User: What surface of the DUF3313 domain-containing protein from Rhodospirillales does this minibinder cover?

Target: MSNPMRPLTTVATLSLLMLAPLSAQAATPPNELPVQGLQRVEDSDLDKVYVRPGTDLRSYGKVLLAPINVAVTRERGDLEFSDRDRRHAAEYFTERLRKSLGSAVTEQPGPGVLRLEVTVTEFVPNSPADPRRRFGGYFLDSVGVGAAAFQATLTDSQSGQVVAVLADADVGAPFPENLNIRTEYGDADNFLRRWARQIAGLVESGPKG

Starting binder: MRIVDIYVVPIEGHPNDHMVLLVLEDDRGRRHRYVYKVVAGRPPTVEEVYEVMLGFGRQLIRELEAQ

Computed backbone of the complex, before any changes:
């Protein structure tokens, strides 16, 4: 008597996690990344890198890039995050990621293929300055720079197992260190471009502790 | 209104200064984003800047809710 083996195709339920934006993560960050079973590792480029113990990212040769999600909530007023802005962020990051990944990009799951899912969680324009404030012995200057943040998961495209979680956030430097403030999303676009290179490098070479 | 995010980013070459993105969320779920350069008299840690911005965020909320 033989039992027919049914292959169970696991439909991966992909959950988009909101980045916990606390740079001082050791204190009490909100627990919004799906890092259960993963270990935090140091990376000189990205703020947060978690990898499943025993996994070597270099053992994968290809990346299936999922459509980029932009989970920036809408604001009211002149700084409202429009549908056009959302499309720009998604299309620009897709373009830069595909360019940086190069020949590693594939359109099909399979052995040696990581599925990369990216969410842009903040996409802030370079905006006008407000008056200087003082608080707690510090000055707070509003300097007209932009910001962005993202989170991403890497899953084995066949098993659906999460093997890495990445996150970063950045805020533009004030002039003269930053000339991106001349365009509406100059800083935010620059961060997406840089992160595309850094994600590609991490997938190719592993974390750079 | 509540603080939902504080991102603290050091500025290379400027150890007394940090860039901060402060994100508030109002009762209707709308997010309000504030970007500051935080200027100290001596090099603070990221945690020190974070704690100052928590305090500032609470004060800012009180001001906004009093309007």
């Amino acid at each position: 008597m033989s039992n027919p083996m049914r292959p169970l195709t696991t439909v991966a339920t992909l959950s988009l996690l909101m980045l916990a934006p606390l740079s001082a993560q050791a204190a009490t960050p909100p627990n919004e990344l799906p890092v259960q079973g993963l270990q935090r590792v140091e990376d000189s480029d990205l703020d947060k890198v978690y990898v499943r113990p025993g996994t070597d990212l270099r053992s994968y040769g290809k990346v299936l890039l999922a459509p980029i999600n932009v989970a920036v909530t809408r604001e009211r007023g002149d700084l409202e995050f429009s549908d056009r802005d959302r499309r720009h962020a998604a299309e620009y990051f897709t373009e830069r990621l595909r360019k940086s990944l190069g020949s590693a990009v594939t359109e099909q799951p399979g052995p040696g293929v990581l599925r990369l899912e990216v969410t842009v969680t903040e996409f802030v324009p370079n905006s006008p300055a407000d008056p200087r404030r003082r608080f707690g012995g510090y000055f707070l200057d509003s300097v007209g720079v932009g910001a962005a943040a993202f989170q991403a998961t890497l899953t084995d495209s066949q098993s659906g197992q999460v093997v890495a979680v990445l996150a970063d956030a950045d805020v533009g430097a004030p002039f003269p260190e930053n000339l991106n403030i001349r365009t509406e999303y100059g800083d935010a676009d620059n961060f997406l471009r840089r992160w595309a290179r850094q994600i590609a490098g991490l997938v190719e070479s592993g974390p750079k502790g | 209104m509540r603080i939902v995010d504080i991102y603290v980013v050091p500025i290379e070459g400027h150890p007394n200064d940090h860039m901060v993105l402060l994100v508030l969320e109002d009762d209707r779920g709308r997010r309000h984003r504030y970007v500051y350069k935080v200027v100290a008299g001596r090099p603070p840690t990221v945690e020190e800047v974070y704690e100052v911005m928590l305090g500032f965020g609470r004060q800012l909320i009180r001001e906004l809710e009093a309007q």

Advisor: It covers mostly strands and neighbouring loops. The binder's third strand pairs with the target's F139 and D141, its helix lies against target residues R133, F135, Y138 and L140, and its sheet faces the target's E122, V124, A169 and V171. All structures and effects on binding here are model predictions, not experimental findings.

User: What happens with R31H, Y36T and V39I together?

Advisor: Binder R31 grazes target residues 73 to 75 and E122, Y36 rests on the target's L140, and V39 pairs with its F139 backbone. The modelled interface deteriorates sharply. T36 adds a hydrogen bond to the target's S142 and I39 keeps the pairing, but H31 makes only glancing contacts, and the binder shifts, losing packing at Y7, V9 and L21. No single replacement can be blamed.

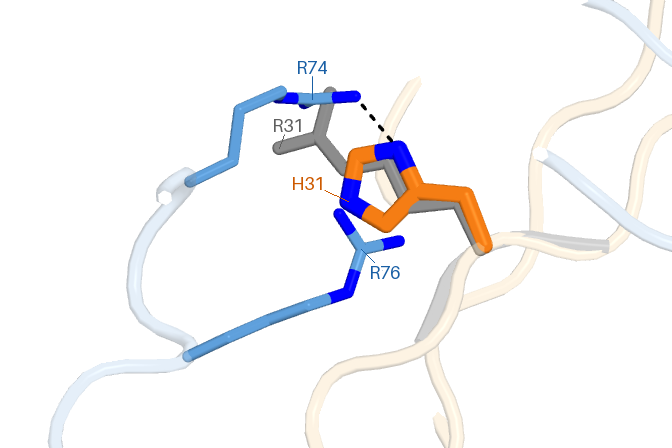
R31H near target R74 and R76, with the old binder overlaid on the new pose; old side chains are gray, new ones orange and target residues blue. Dashes in these pictures mark polar contacts in a single prediction; the text counts only contacts that most of the models share.

User: And Y7Q alone?

Advisor: Y7, on the binder's first strand, lies against the target's E122 and A169. With this candidate the modelled interface deteriorates greatly. Q7 finds no lasting partner, and binder L21 loses its packing too. The broad aromatic ring probably steadies the sheet in a way flexible glutamine cannot.

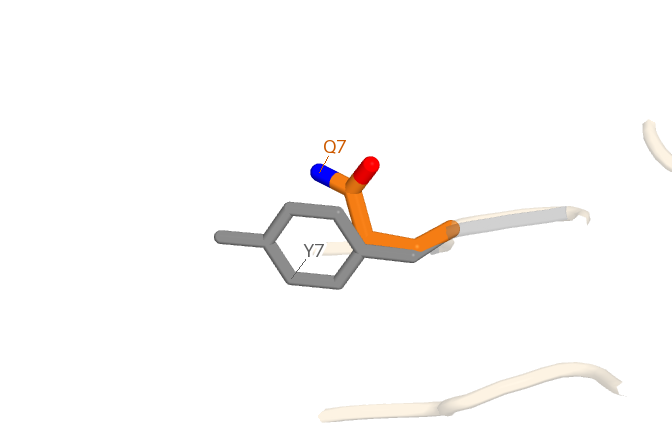
Y7Q, with the old binder overlaid on the new pose and no target residue close enough to draw.

User: How about H14Y, V39K and V52I?

Advisor: The binder's loop residue H14 brushes target E177, V39 pairs with target F139, and V52 in the helix touches target Y138. The modelled interface deteriorates. Y14 reaches the target's F175, I52 adds its G136 and K39 preserves the pairing, yet binder Y7 leaves target E122. These contacts do not clearly explain the decline.

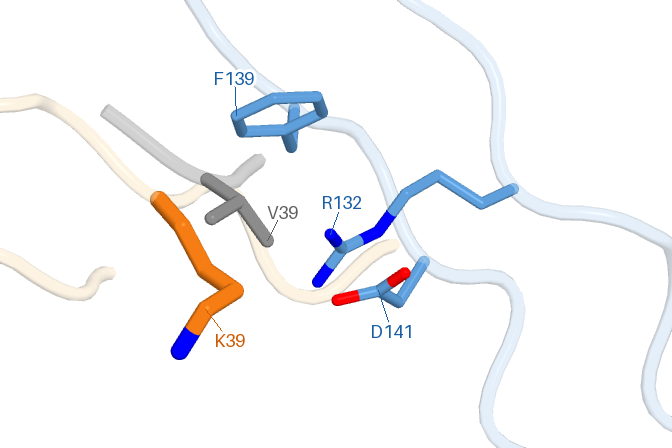
V39K beside target R132, F139 and D141.

User: What does L21A do?

Advisor: L21, on the binder's second strand, sits against the target's E122 and V124. A large deterioration of the modelled interface follows. A21 only skims target V171, and the binder resettles without the salt bridge from its R33 to target E75. Alanine likely leaves too much space unfilled between the proteins.

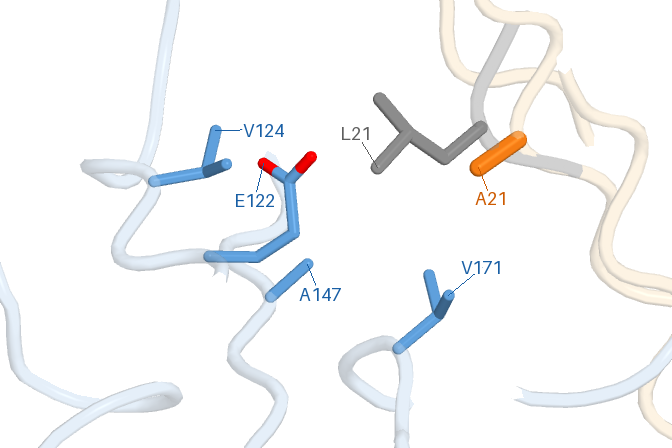
L21A among target E122, V124, A147 and V171.

User: What about V9K, V38L and P44K?

Advisor: Binder V9 touches target V171, while V38 and the loop residue P44 both meet target Y138. The modelled interface improves, and this candidate becomes the parent sequence. K9 forms a salt bridge with the target's D170 and a hydrogen bond to its V171 backbone. L38 spans target Y138 and L140, and K44 hydrogen-bonds to Y138. As the binder moves, its R31 also pairs with target E122. Complementary charge and fuller hydrophobic packing may both help, though this candidate cannot separate them.

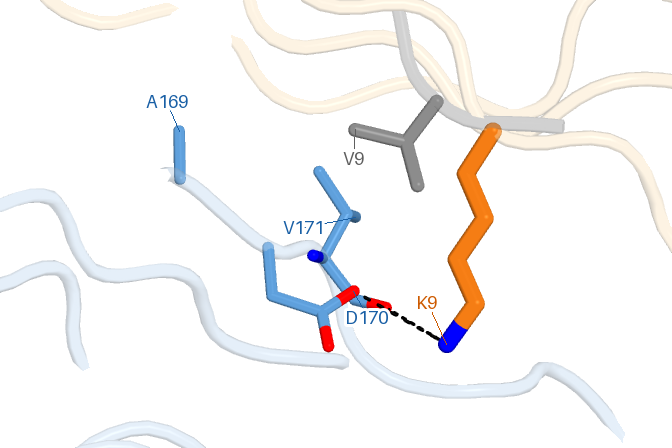
V9K beside target A169, D170 and V171.

User: How does the parent sequence respond to Y7L, E25Y and Y36F?

Advisor: Binder Y7 now lies along target residues 169 to 171, hydrogen-bonding to the A169 backbone. E25 has no regular partner, and Y36 touches the target's L140 and D141. Here the modelled interface deteriorates. L7 and F36 keep the packing and Y25 hardly reaches the target, but the bond to A169 disappears. Losing the Y7 hydroxyl could matter, although the replacements are not tested separately.

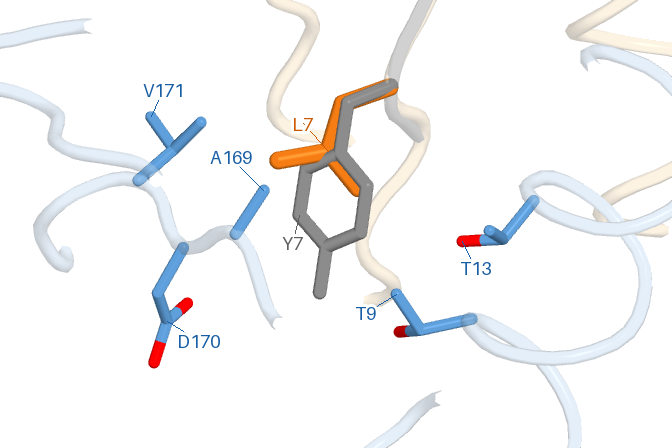
Y7L near target T9, T13, A169, D170 and V171, with the old binder overlaid on the new pose.

User: And K37H with Y50A and V52M?

Advisor: Binder K37 pairs with the target's D141 backbone and touches its V143 and P174. Y50 grazes target L8, and V52 meets target F135 and Y138. The modelled interface deteriorates markedly. H37 and M52 retain those contacts, H37 even adding target F175, while A50 makes none. Elsewhere, binder K44 loses its hydrogen bond and Y36 leaves D141. The cause remains unresolved.

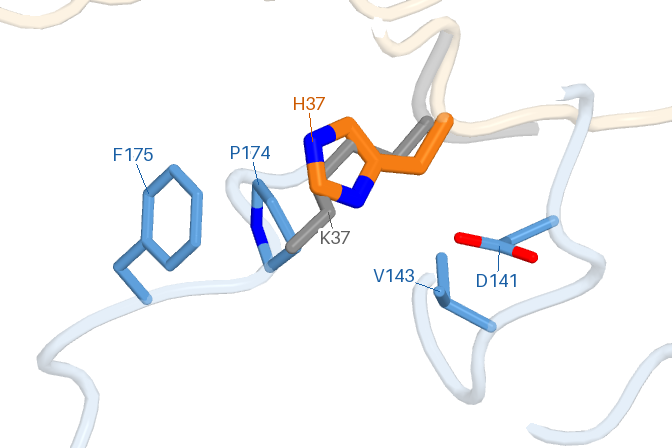
K37H among target D141, V143, P174 and F175.

User: What comes of I11Q, R30A and R31E?

Advisor: Binder I11 rests on target P174, and R30 brushes target T73 and R74. R31 bridges to target E122 and hydrogen-bonds to the target's N31 and T73. This combination makes the modelled interface deteriorate. Q11 still touches P174 and A30 contributes little contact, while E31 puts a negative charge beside E122. Trading attraction for repulsion is a plausible cause, though it is not isolated.

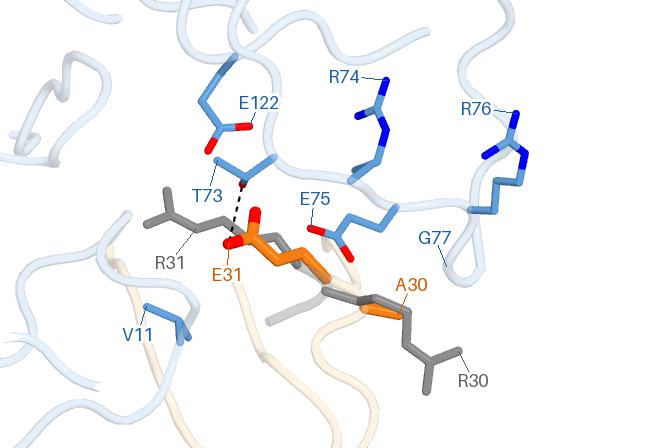
R31E and R30A near target V11, T73, R74, E75, R76, G77 and E122.

User: What if the replacement is L21D?

Advisor: In this parent sequence, L21 only lightly contacts the target's E122, V124, A147 and V171. The modelled interface deteriorates severely. D21 holds no contact, and the displaced binder loses K9's links to target D170 and V171. A carboxylate probably suits this largely nonpolar patch poorly, especially near E122. Together with L21A, this suggests a need for hydrophobic bulk.

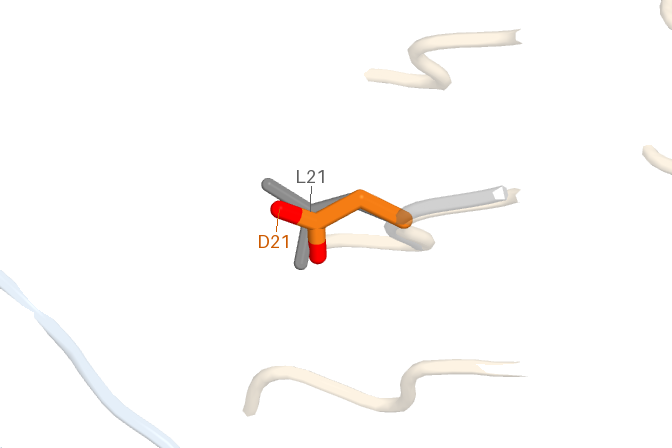
L21D, with the old binder overlaid on the new pose and no target residue near enough to show.

User: What is the effect of K9A?

Advisor: Binder K9 makes the salt bridge to target D170 and the hydrogen bond to the V171 backbone. The modelled interface deteriorates. A9 merely grazes D170, with both bonds gone. Because this replacement stands alone, it supports a contribution from lysine itself, likely through its reach and positive charge.

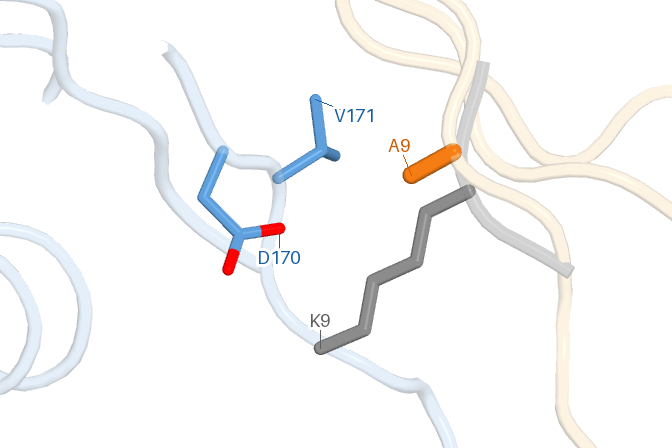
K9A beside target D170 and V171.

User: How do Y7R, V23D and E63V fare?

Advisor: Binder Y7 engages target residues 169 to 171, V23 touches target E122, and E63 in the helix forms a salt bridge with target R133. The modelled interface deteriorates drastically, and the binder cannot be placed reliably, so its new contacts are unknown. Removing the ring, putting an acid near E122 and dropping a charge pair could each contribute.

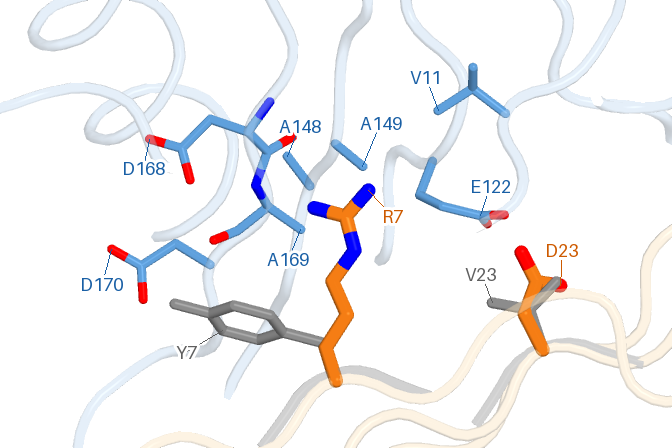
Y7R and V23D, overlaid on the parent sequence's pose, near target V11, E122, A148, A149, D168, A169 and D170.

User: What about Y36I by itself?

Advisor: Y36, on the binder's third strand, covers the target's L140 and D141. The result is a deterioration of the modelled interface. I36 touches only L140, and binder M53 loses its own contact with that leucine. Tyrosine's size and shape may fit best here, consistent with the candidates carrying threonine or phenylalanine, although those include other replacements.

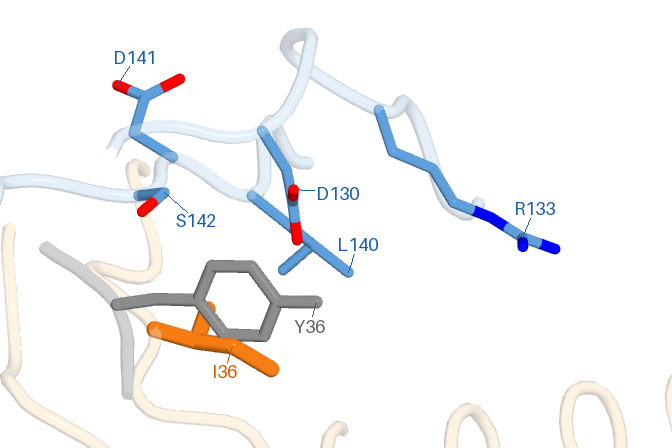
Y36I near target D130, R133, L140, D141 and S142.

User: And A40R?

Advisor: A40 sits in a binder loop against the target's Y138. The modelled interface deteriorates steeply. R40 still touches Y138, while binder V52 loses target F135. A long, charged side chain may disturb this aromatic patch, but the contacts hardly account for so large an effect.

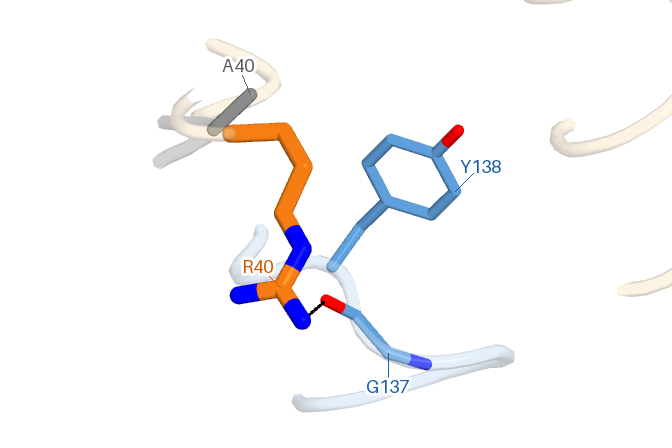
A40R beside target G137 and Y138.

User: What does R33H change?

Advisor: Binder R33 lies against the target's E122 and V124, forming a salt bridge with E122 and a hydrogen bond to the T73 backbone. The modelled interface holds about level, so the parent sequence stays. H33 hydrogen-bonds to E122, keeps V124 and makes a backbone hydrogen bond with target R76, while binder R30 gains a salt bridge to target E75. These gains may offset the lost arginine contacts.

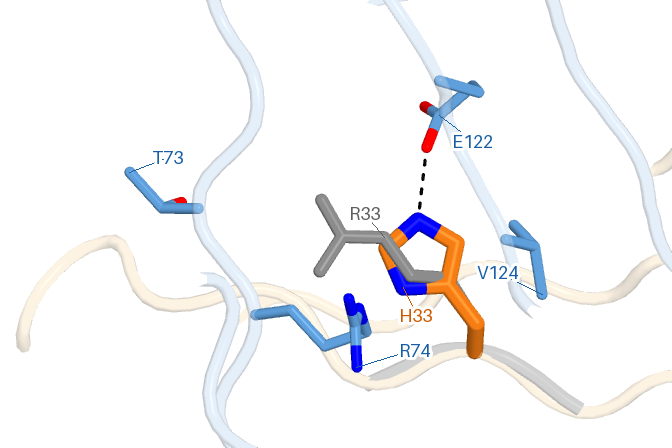
R33H near target T73, R74, E122 and V124, with the old binder overlaid on the new pose.

User: And R33N?

Advisor: This replaces the same arginine, which contacts the target's T73, E122 and V124. The modelled interface improves, and N33 is carried forward in the parent sequence. Like histidine, it hydrogen-bonds to E122, touches V124 and makes a backbone hydrogen bond with R76. The salt bridge at this position therefore seems dispensable. A compact amide may fit more easily, though the contacts do not show why it surpasses histidine.

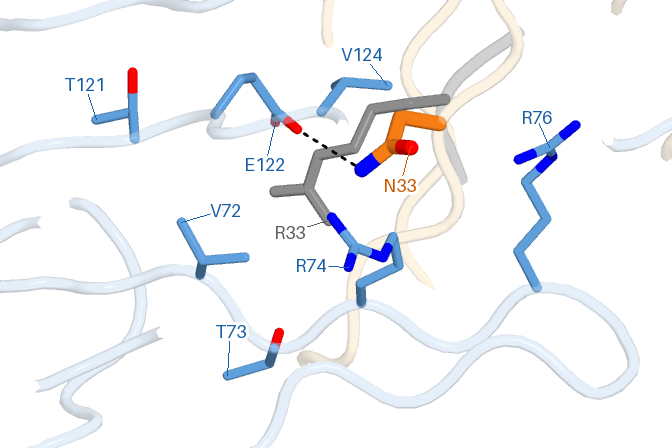
R33N among target V72, T73, R74, R76, T121, E122 and V124.

User: What happens with M19L?

Advisor: M19, on the binder's second strand, nestles against the target's V171 and P174. The modelled interface deteriorates substantially. L19 touches both, but binder K37 loses P174 and Y36 loses target D141. Branched leucine may fit less well than flexible methionine, nudging the neighbouring strand out of place.

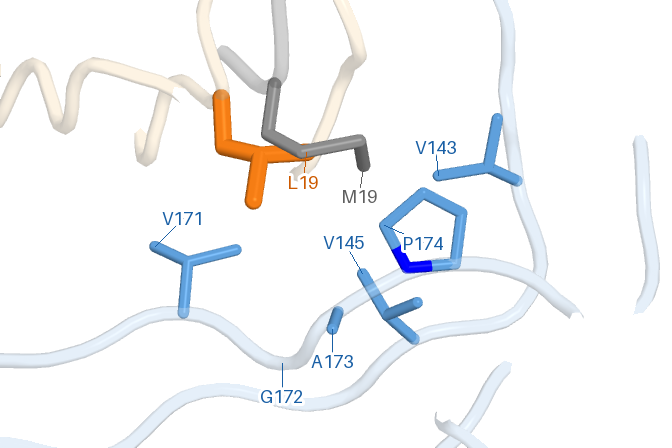
M19L among target V143, V145, V171, G172, A173 and P174.

User: Which design is best overall?

Advisor: The one carrying V9K, R33N, V38L and P44K. Its modelled interface improves greatly over the start and is predicted with confidence.

Final binder: MRIVDIYVKPIEGHPNDHMVLLVLEDDRGRRHNYVYKLVAGRPKTVEEVYEVMLGFGRQLIRELEAQ

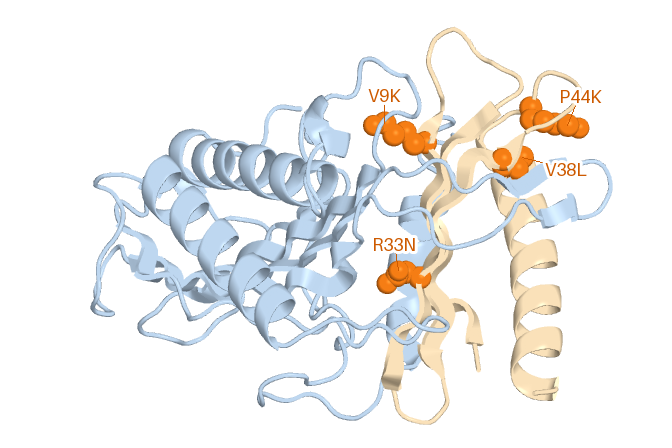
The final complex, with the target pale blue, the binder pale orange and side chains that differ from the start as orange spheres.

User: What does this target want from a binder?

Advisor: The predictions favor a strand pairing with the target's F139 and D141 through binder positions 39 and 37. Around it, binder Y36, L38, A40, V52, M53 and F56 cover the target's F135, Y138 and L140, and E63 pairs with its R133. Of these, only tyrosine at 36 and small alanine at 40 are supported by single replacements.

On the binder's sheet, they favor tyrosine at 7 against target A169, lysine at 9 for target D170, methionine at 19 against target V171 and P174, and a bulky hydrophobe such as leucine at 21. Near the target's E122, they favor asparagine at 33 and, less certainly, arginine at 31.

They disfavor shrinking positions 9 or 21, glutamine at 7, leucine at 19, isoleucine at 36, arginine at 40 and, probably, acidic side chains facing E122. Keeping a residue's own contacts is not enough when its neighbours lose theirs.